# Mutating a nanobody against a Yersinia DUF2787 protein

The surface covered by this nanobody was a largely hydrophobic stretch of strands and helices on a DUF2787 family protein from Yersinia intermedia. Nothing was measured at the bench: every structure and outcome here came from a prediction model.

Target sequence: MKSKLLAVSFVFRDIHYSPDNGGYHPVEIRLTHDNDQFYFDYITDLAYMGHVYPELEKEIDFSWSQHYAFYAGVGDLTHRDGCELFTLWQSNFINYWLMGVYTPQILWES

Starting nanobody: QVQLVESGGGSVQAGGSLRLSCAASGVTLGLFFMGWFRQAPGKQREFVAAIILGDVLIYYADSVKGRFTITRDNAKNTMYLQMDSLKPEDTAVYYCNALALLFSTDGNDYWGQGTQVTVSS

Predicted complex (target, then binder):
């Protein structure tokens, strides 16, 4: 039997992003595959956070599968606020992609 | 709403070529993913090729690499699949698919009605 494709993730990284230098925050976009169709699962923007030992942590999260949005420092957002944040996030992401700041990686899951 | 219409299917002998088109109409802003899937009789639909973020990131299923080329004409909102060195195993209905970059409960996916490709030996 052939392996069934379950999901695909896209990771967009600025290879120069670090706590010391700053840069463009990584973005992860995951699609699930079900019944011959791809669906958005989530989009997550990450940032280095922490005082002494900065670690990459979720800064913004949009979940289609769980139908909520999250913004660090605020927590879970209402649907309306989530949609407004997404519009701003999308505009920035597309611009950064067009500027060539990201190195993309594709990860297939089966 | 996005509508997708495929064309360019037909019959060809093994080793031949066909070019499929998928025209997108309606509100097409923010199409994250556009791709081709195919379904042979009695088999599950399978992924063929995709363009992500316009025409910047392109991916092919292993079975078609080196033989198929996916492109997109952004001015016409049309995606193409150039299929060369066709084999009988490529015989299938080919479907165009798109995912819109929208945060919504109403679904983000769109499908065409399909176009038949038949490759005879």

Residues are numbered sequentially along each chain, without an antibody numbering scheme. The binder's CDR1 and CDR2 lay over target residues including Phe10, Phe38 and Trp97, while CDR3 reached toward the target's Trp64 and Phe86. In each round, a script mutated the incumbent, the best design so far.

## Round 1: L53M + L99I

This pair gave a predicted loss. Binder Leu53 in CDR2 had rested against the target's Phe12, Phe93 and Trp97, and Leu99 in CDR3 against its Leu31 and Phe38. Both replacements were hydrophobic, so altered shape may have mattered, but the model could not place the mutant reliably.

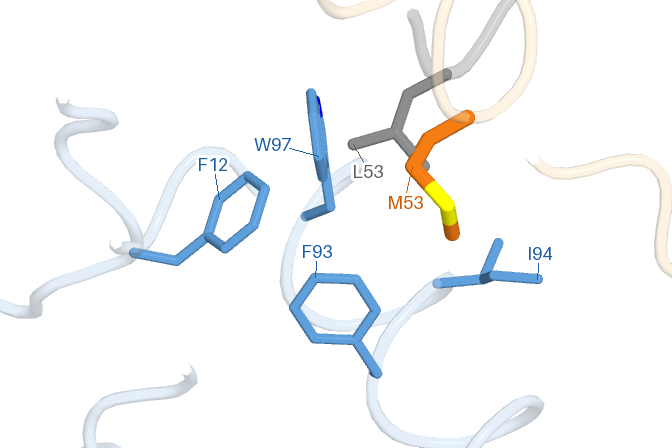
L53M beside target Phe12, Phe93, Ile94 and Trp97, with the old side chain gray, the new one orange and target residues blue. Only one of the repeated predictions is pictured each time, with dashes for its possible hydrogen bonds; some don't hold up in repeat predictions, and the text doesn't count them.

## Round 2: I52Y + L99F + L101V

Computed binding went down sharply. In CDR2, binder Ile52 had touched target Phe10; in CDR3, Leu101 had met the target's Phe40, Phe86 and Gln90. Adding rings at 52 and 99 while shortening 101 plausibly spoiled the fit, though no dependable structure emerged.

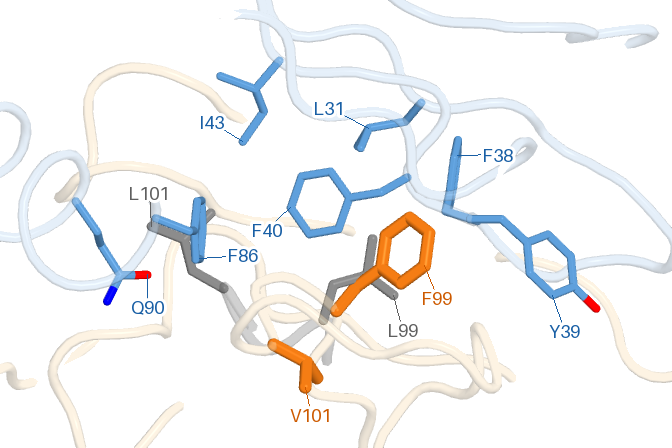
L101V and L99F among target Leu31, Phe38, Phe40 and Phe86.

## Round 3: N108Y

The calculation strongly favored this CDR3 mutation, and it entered the incumbent. Binder Asn108 had leaned on target Phe40, whereas tyrosine lay against the target's Gln37 and Tyr39. Binder Gly107 and Asp109 also formed backbone hydrogen bonds with target Phe40 and Phe38, respectively. The broad ring probably helped seat the loop along this strand, outweighing some packing lost by CDR2 and the framework.

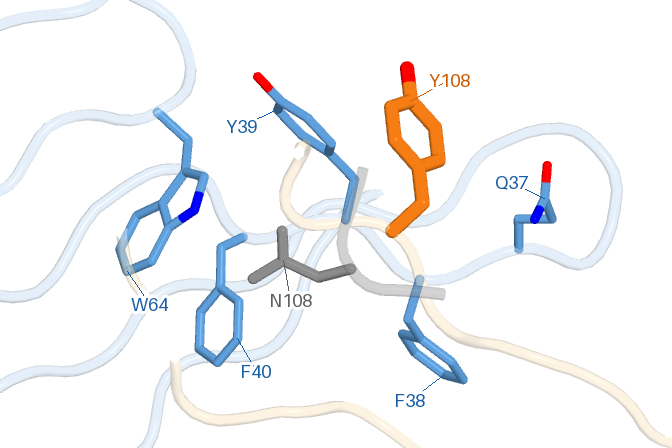
N108Y beside target Gln37, Tyr39 and Phe40.

## Round 4: L29S + G30N

The mutant was superior by the score, and both CDR1 mutations were carried forward. Binder Leu29 and Gly30 had only grazed the target. Ser29 made no lasting contact, Asn30 settled against target Gln90, and the backbone of binder Phe103 gained a hydrogen bond to target His79. Polar side chains may suit this rim, though neither was tested alone.

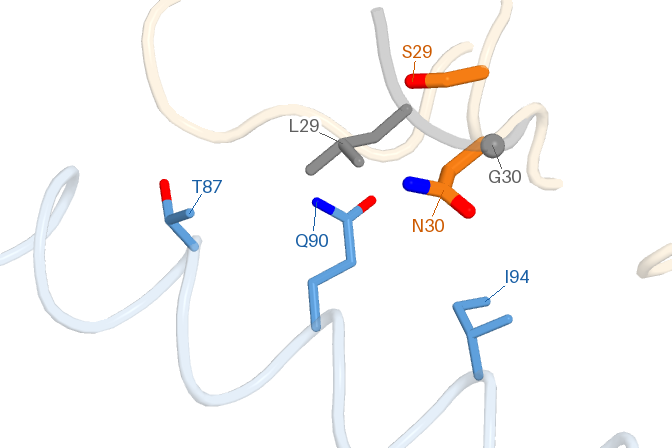
G30N and L29S near target Thr87, Gln90 and Ile94.

## Round 5: L99W + T105I

A large predicted loss followed these CDR3 mutations. Binder Leu99 had nestled against the target's Leu31 and Phe40, and Thr105 had a backbone hydrogen bond to target Trp64. Tryptophan might have crowded the site, or isoleucine disturbed the loop; the pose was too uncertain to tell.

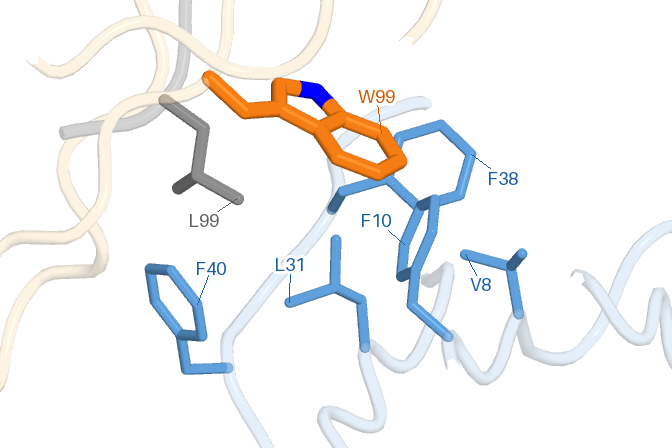
L99W among target Phe10, Leu31, Phe38 and Phe40.

## Round 6: L102F + F103Y

This CDR3 pair was heavily disfavored by the calculation. Binder Leu102 had made little contact, but Phe103 had filled a pocket whose lining included the target's Phe62, Trp64, Ala69, Cys83 and Phe86. With no credible complex, the new ring at 102 and the hydroxyl at 103 were both suspects.

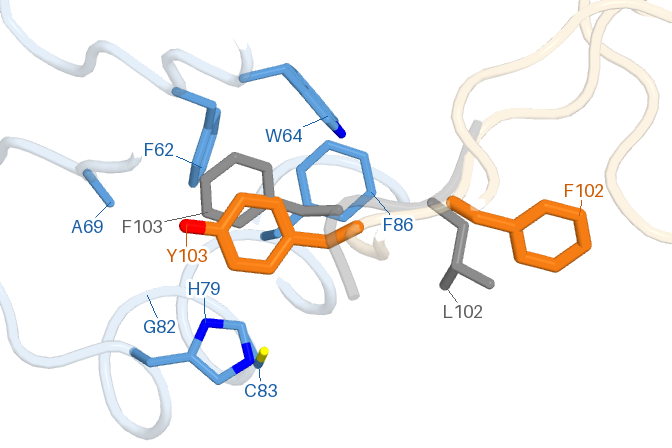
F103Y and L102F near target Phe62, Trp64 and Phe86.

## Round 7: L101V + F103L

By the score, this mutant was far inferior. Both binder positions had touched target Phe86, with Leu101 also reaching the target's Phe40 and Phe93. Smaller side chains probably left hydrophobic space unfilled, although the model found no convincing placement.

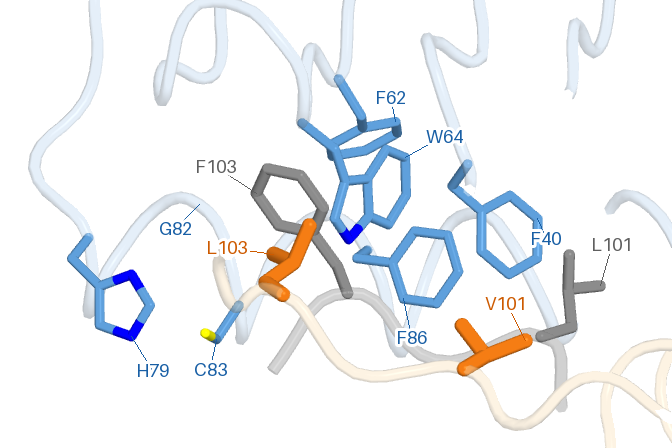
F103L and L101V near target Phe40, Trp64 and Phe86.

## Round 8: F103Y

On its own, F103Y produced a large predicted loss. A single hydroxyl on the binder's ring was enough to leave the pose unresolved. Burying it among the target's Phe62, Cys83 and Phe86 probably meant shedding water without finding a hydrogen-bond partner. This mutation could by itself account for round 6.

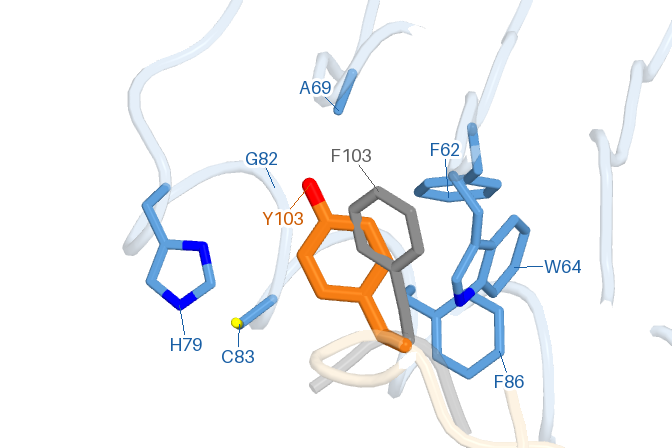
F103Y among target Phe62, Trp64, Cys83 and Phe86.

## Round 9: F33Y + L101A

Computed binding went down steeply. Binder Phe33 in CDR1 had lain against the target's Leu31 and Phe38, and tyrosine added polarity there. Alanine removed most of the side chain that had reached target Phe40, Phe86 and Phe93. Either could explain the lack of a reliable pose.

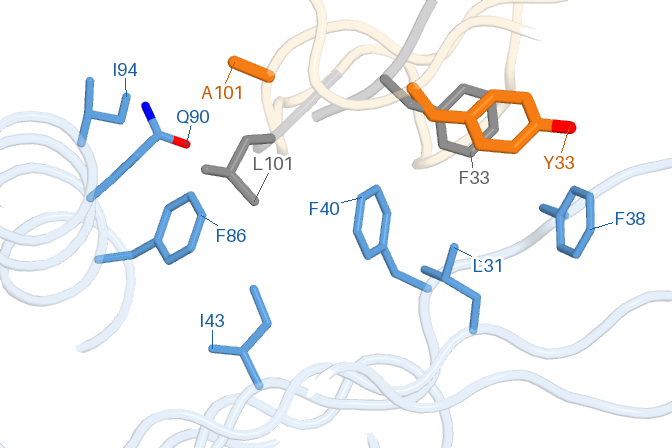
L101A and F33Y near target Leu31, Phe38, Phe40 and Phe86.

## Round 10: F103W + Y108N

The calculation disfavored this pair. Binder Trp103 still occupied the pocket, exchanging contact with target His79 for Tyr68 and hydrogen-bonding to the backbone of target Ser63. Binder Asn108 gave up tyrosine's packing on the target's Gln37 and Tyr39. Undoing round 3 may explain the loss, so tryptophan's own effect remained unknown.

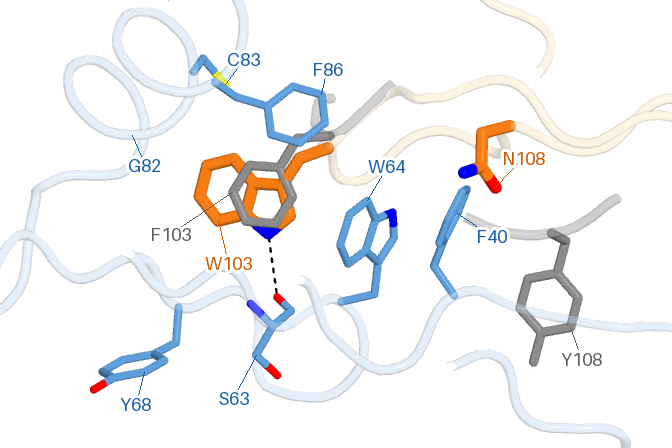
F103W and Y108N near target Phe40, Ser63, Trp64 and Tyr68.

## Round 11: L53G + T105E + D109N

Together these brought a predicted gain, and all three joined the incumbent. Binder Gly53 surrendered most of leucine's aromatic contacts, and Asn109 lost aspartate's hydrogen bonds to the target's Gln37 and Phe38. Binder Glu105 met target His79, a plausible partner for a carboxylate, in place of threonine's backbone bond to target Trp64.

The pose shifted, bringing binder Phe32 onto target Phe12 and framework Phe37 onto the target's Asp36 and Gln37. That reseating may have paid for the lost contacts, but no single mutation could be credited.

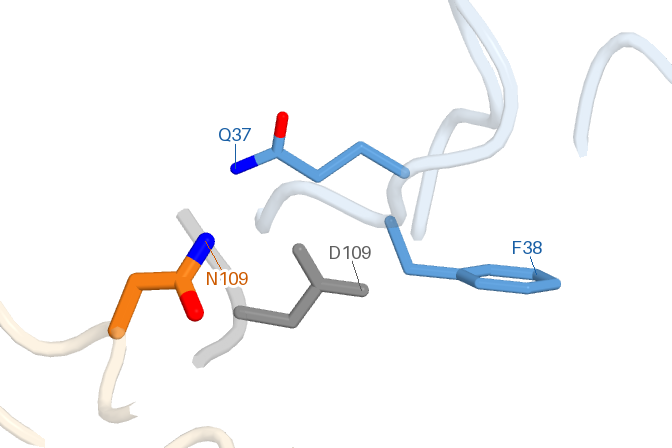
D109N beside target Gln37 and Phe38.

## Round 12: S29D

Computed binding was essentially unchanged, and the incumbent kept serine. Either binder side chain only brushed target Ile94, suggesting that this peripheral position could carry a charge at little cost.

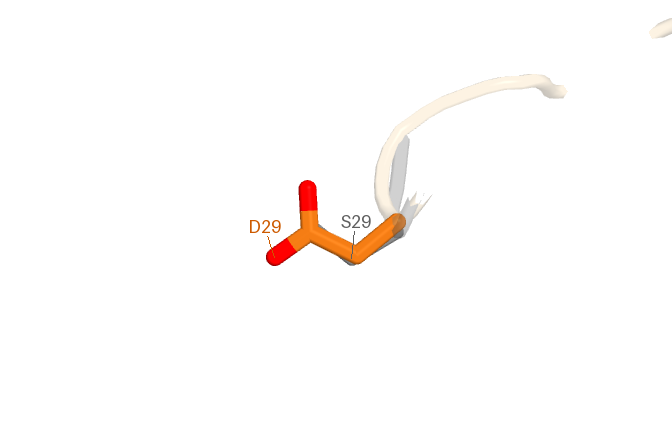
S29D, with no target residue near enough to be drawn.

## Round 13: F32W + L101I

The pair proved much inferior by the score. Binder Phe32 in CDR1 had sat among the target's Phe10, Phe12, Ile29, Leu31 and Phe40, with binder Leu101 also touching that Phe40. A larger ring or isoleucine's earlier branch may have upset this cluster; no trustworthy pose was obtained.

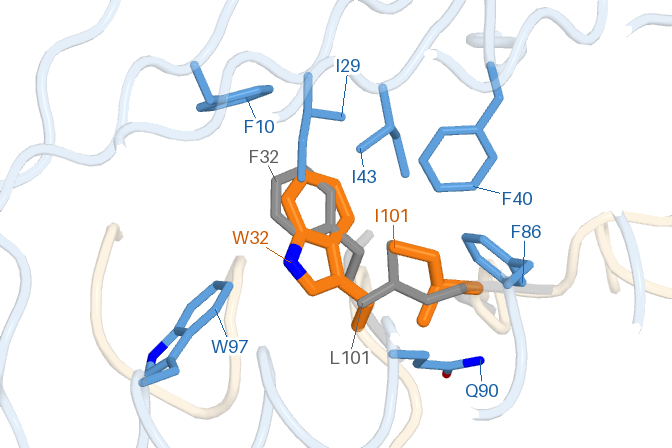
F32W and L101I near target Phe10, Ile29, Phe40 and Phe86.

## Round 14: F32V + G53V

Here the predicted loss was severe. Valine at binder position 32 probably underfilled the same cluster, while at 53 it added bulk where glycine had skimmed target Trp97. The complex could not be modelled with confidence, and the effects remained entangled.

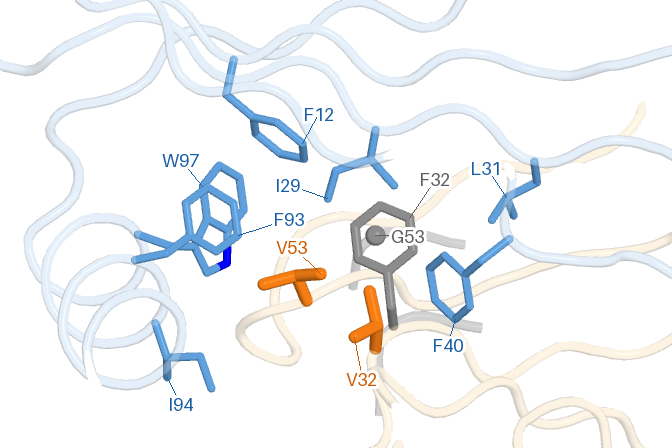
F32V and G53V near target Phe12, Ile29, Phe40 and Trp97.

## Round 15: S29G + G53D + F103L

The calculation strongly disfavored this combination, leaving the binder's position uncertain. Binder Ser29 had contributed little contact, but Asp53 introduced a charge at a site near target Trp97, and Leu103 removed the ring from the pocket beside target Phe86. Either of the latter two seemed a plausible cause.

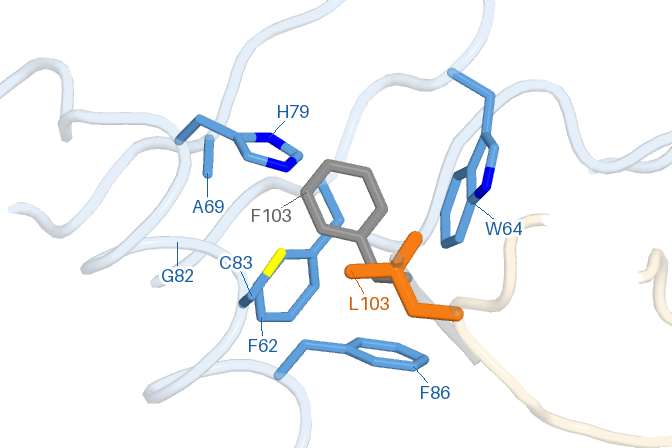
F103L among target Phe62, Trp64, Cys83 and Phe86.

## Round 16: L57F + E105T + Y108D

Computed binding went down by a wide margin. In CDR2, binder Phe57 traded target Trp108 for Pro104 and Gln105. Binder Thr105 lost glutamate's contact with target His79. Binder Asp108 hydrogen-bonded to target Trp64 but abandoned tyrosine's packing on the target's Tyr39 and Phe40. Given round 3, losing that ring probably contributed.

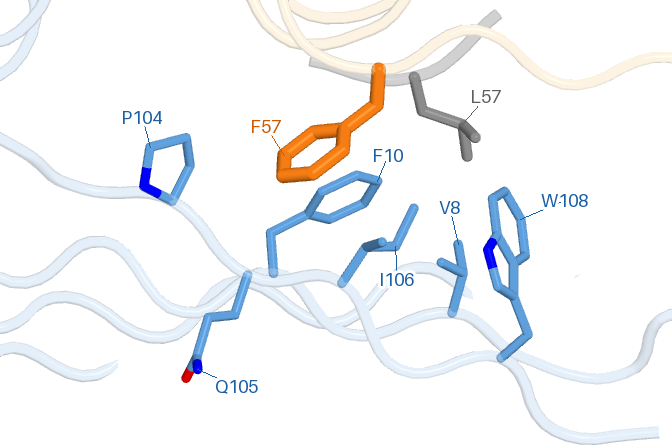
L57F near target Phe10, Pro104, Ile106 and Trp108.

## Round 17: G53L + L57F

This CDR2 pair was inferior by the score. Binder Leu53 regained the target's Phe12 and Trp97, and Phe57 again favored target Pro104 and Gln105 over Trp108. However, binder Phe32 lost target Phe12, and Val56 lost the target's Phe10 and Ile106. The added bulk apparently displaced useful packing nearby.

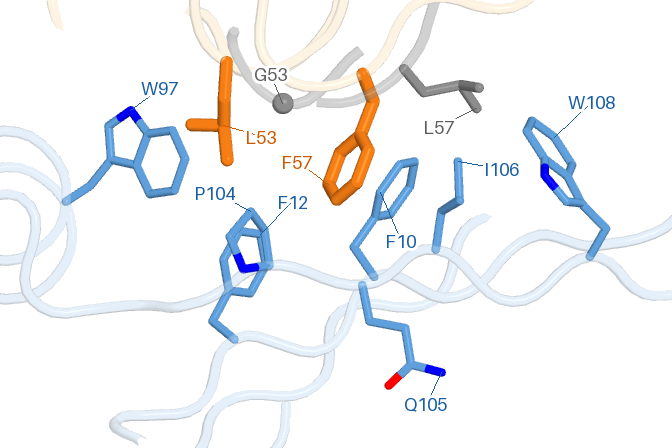
L57F and G53L near target Phe10, Phe12, Trp97 and Ile106.

## Round 18: F32Y

A large predicted loss came from this single mutation, with no reliable pose. Binder Phe32 had been surrounded by hydrophobic target residues, including Phe10, Ile29 and Phe40. As at position 103, the added hydroxyl probably lacked a polar partner.

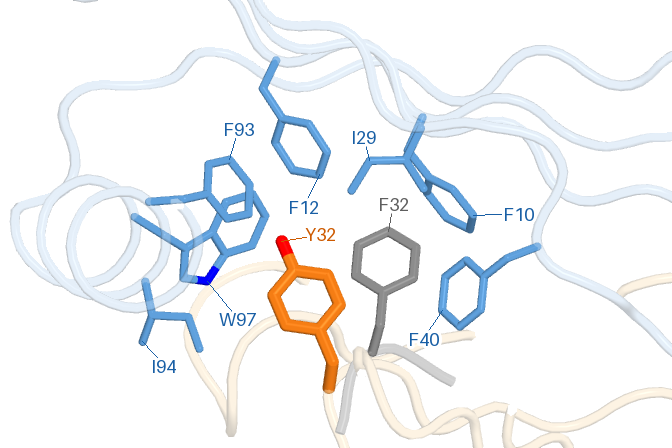
F32Y among target Phe10, Phe12, Ile29 and Phe40.

## The final design

The best design came from round 11 and carried L29S + G30N + L53G + T105E + N108Y + D109N. It was far superior to the start by the score, and its interface was predicted with confidence.

Final sequence: QVQLVESGGGSVQAGGSLRLSCAASGVTSNLFFMGWFRQAPGKQREFVAAIIGGDVLIYYADSVKGRFTITRDNAKNTMYLQMDSLKPEDTAVYYCNALALLFSEDGYNYWGQGTQVTVSS

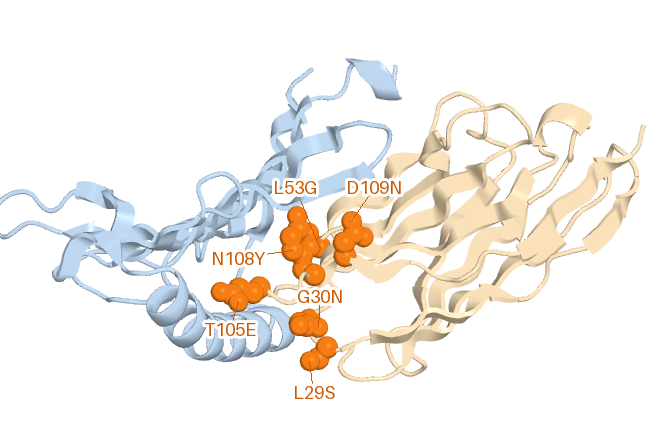
The whole final complex, with the target pale blue, the binder pale orange and side chains that differ from the start as orange spheres.

## What this target wants from a binder

The predictions favored phenylalanine at binder position 32, against the target's Phe10, Phe12, Ile29, Leu31 and Phe40, and at 103, in the pocket lined by its Phe62, Trp64 and Phe86. They also favored tyrosine at binder position 108, lying along the target's Tyr39 and Phe40 and hydrogen-bonding to that strand's backbone.

Binder leucines at 99 and 101 covered target Phe40 and its aromatic neighbors. Every design replacing either was disfavored, though always alongside other mutations. Binder Val56, Leu57 and Tyr59 supplied packing around the target's Ile106 and Trp108, while polar residues were accommodated at binder positions 29, 30, 105 and 109.

The calculations argued most clearly against tyrosine at binder positions 32 and 103. With less certainty, they discouraged resizing the central hydrophobic side chains, removing the ring at 108, or adding bulk at 53 and 57 together.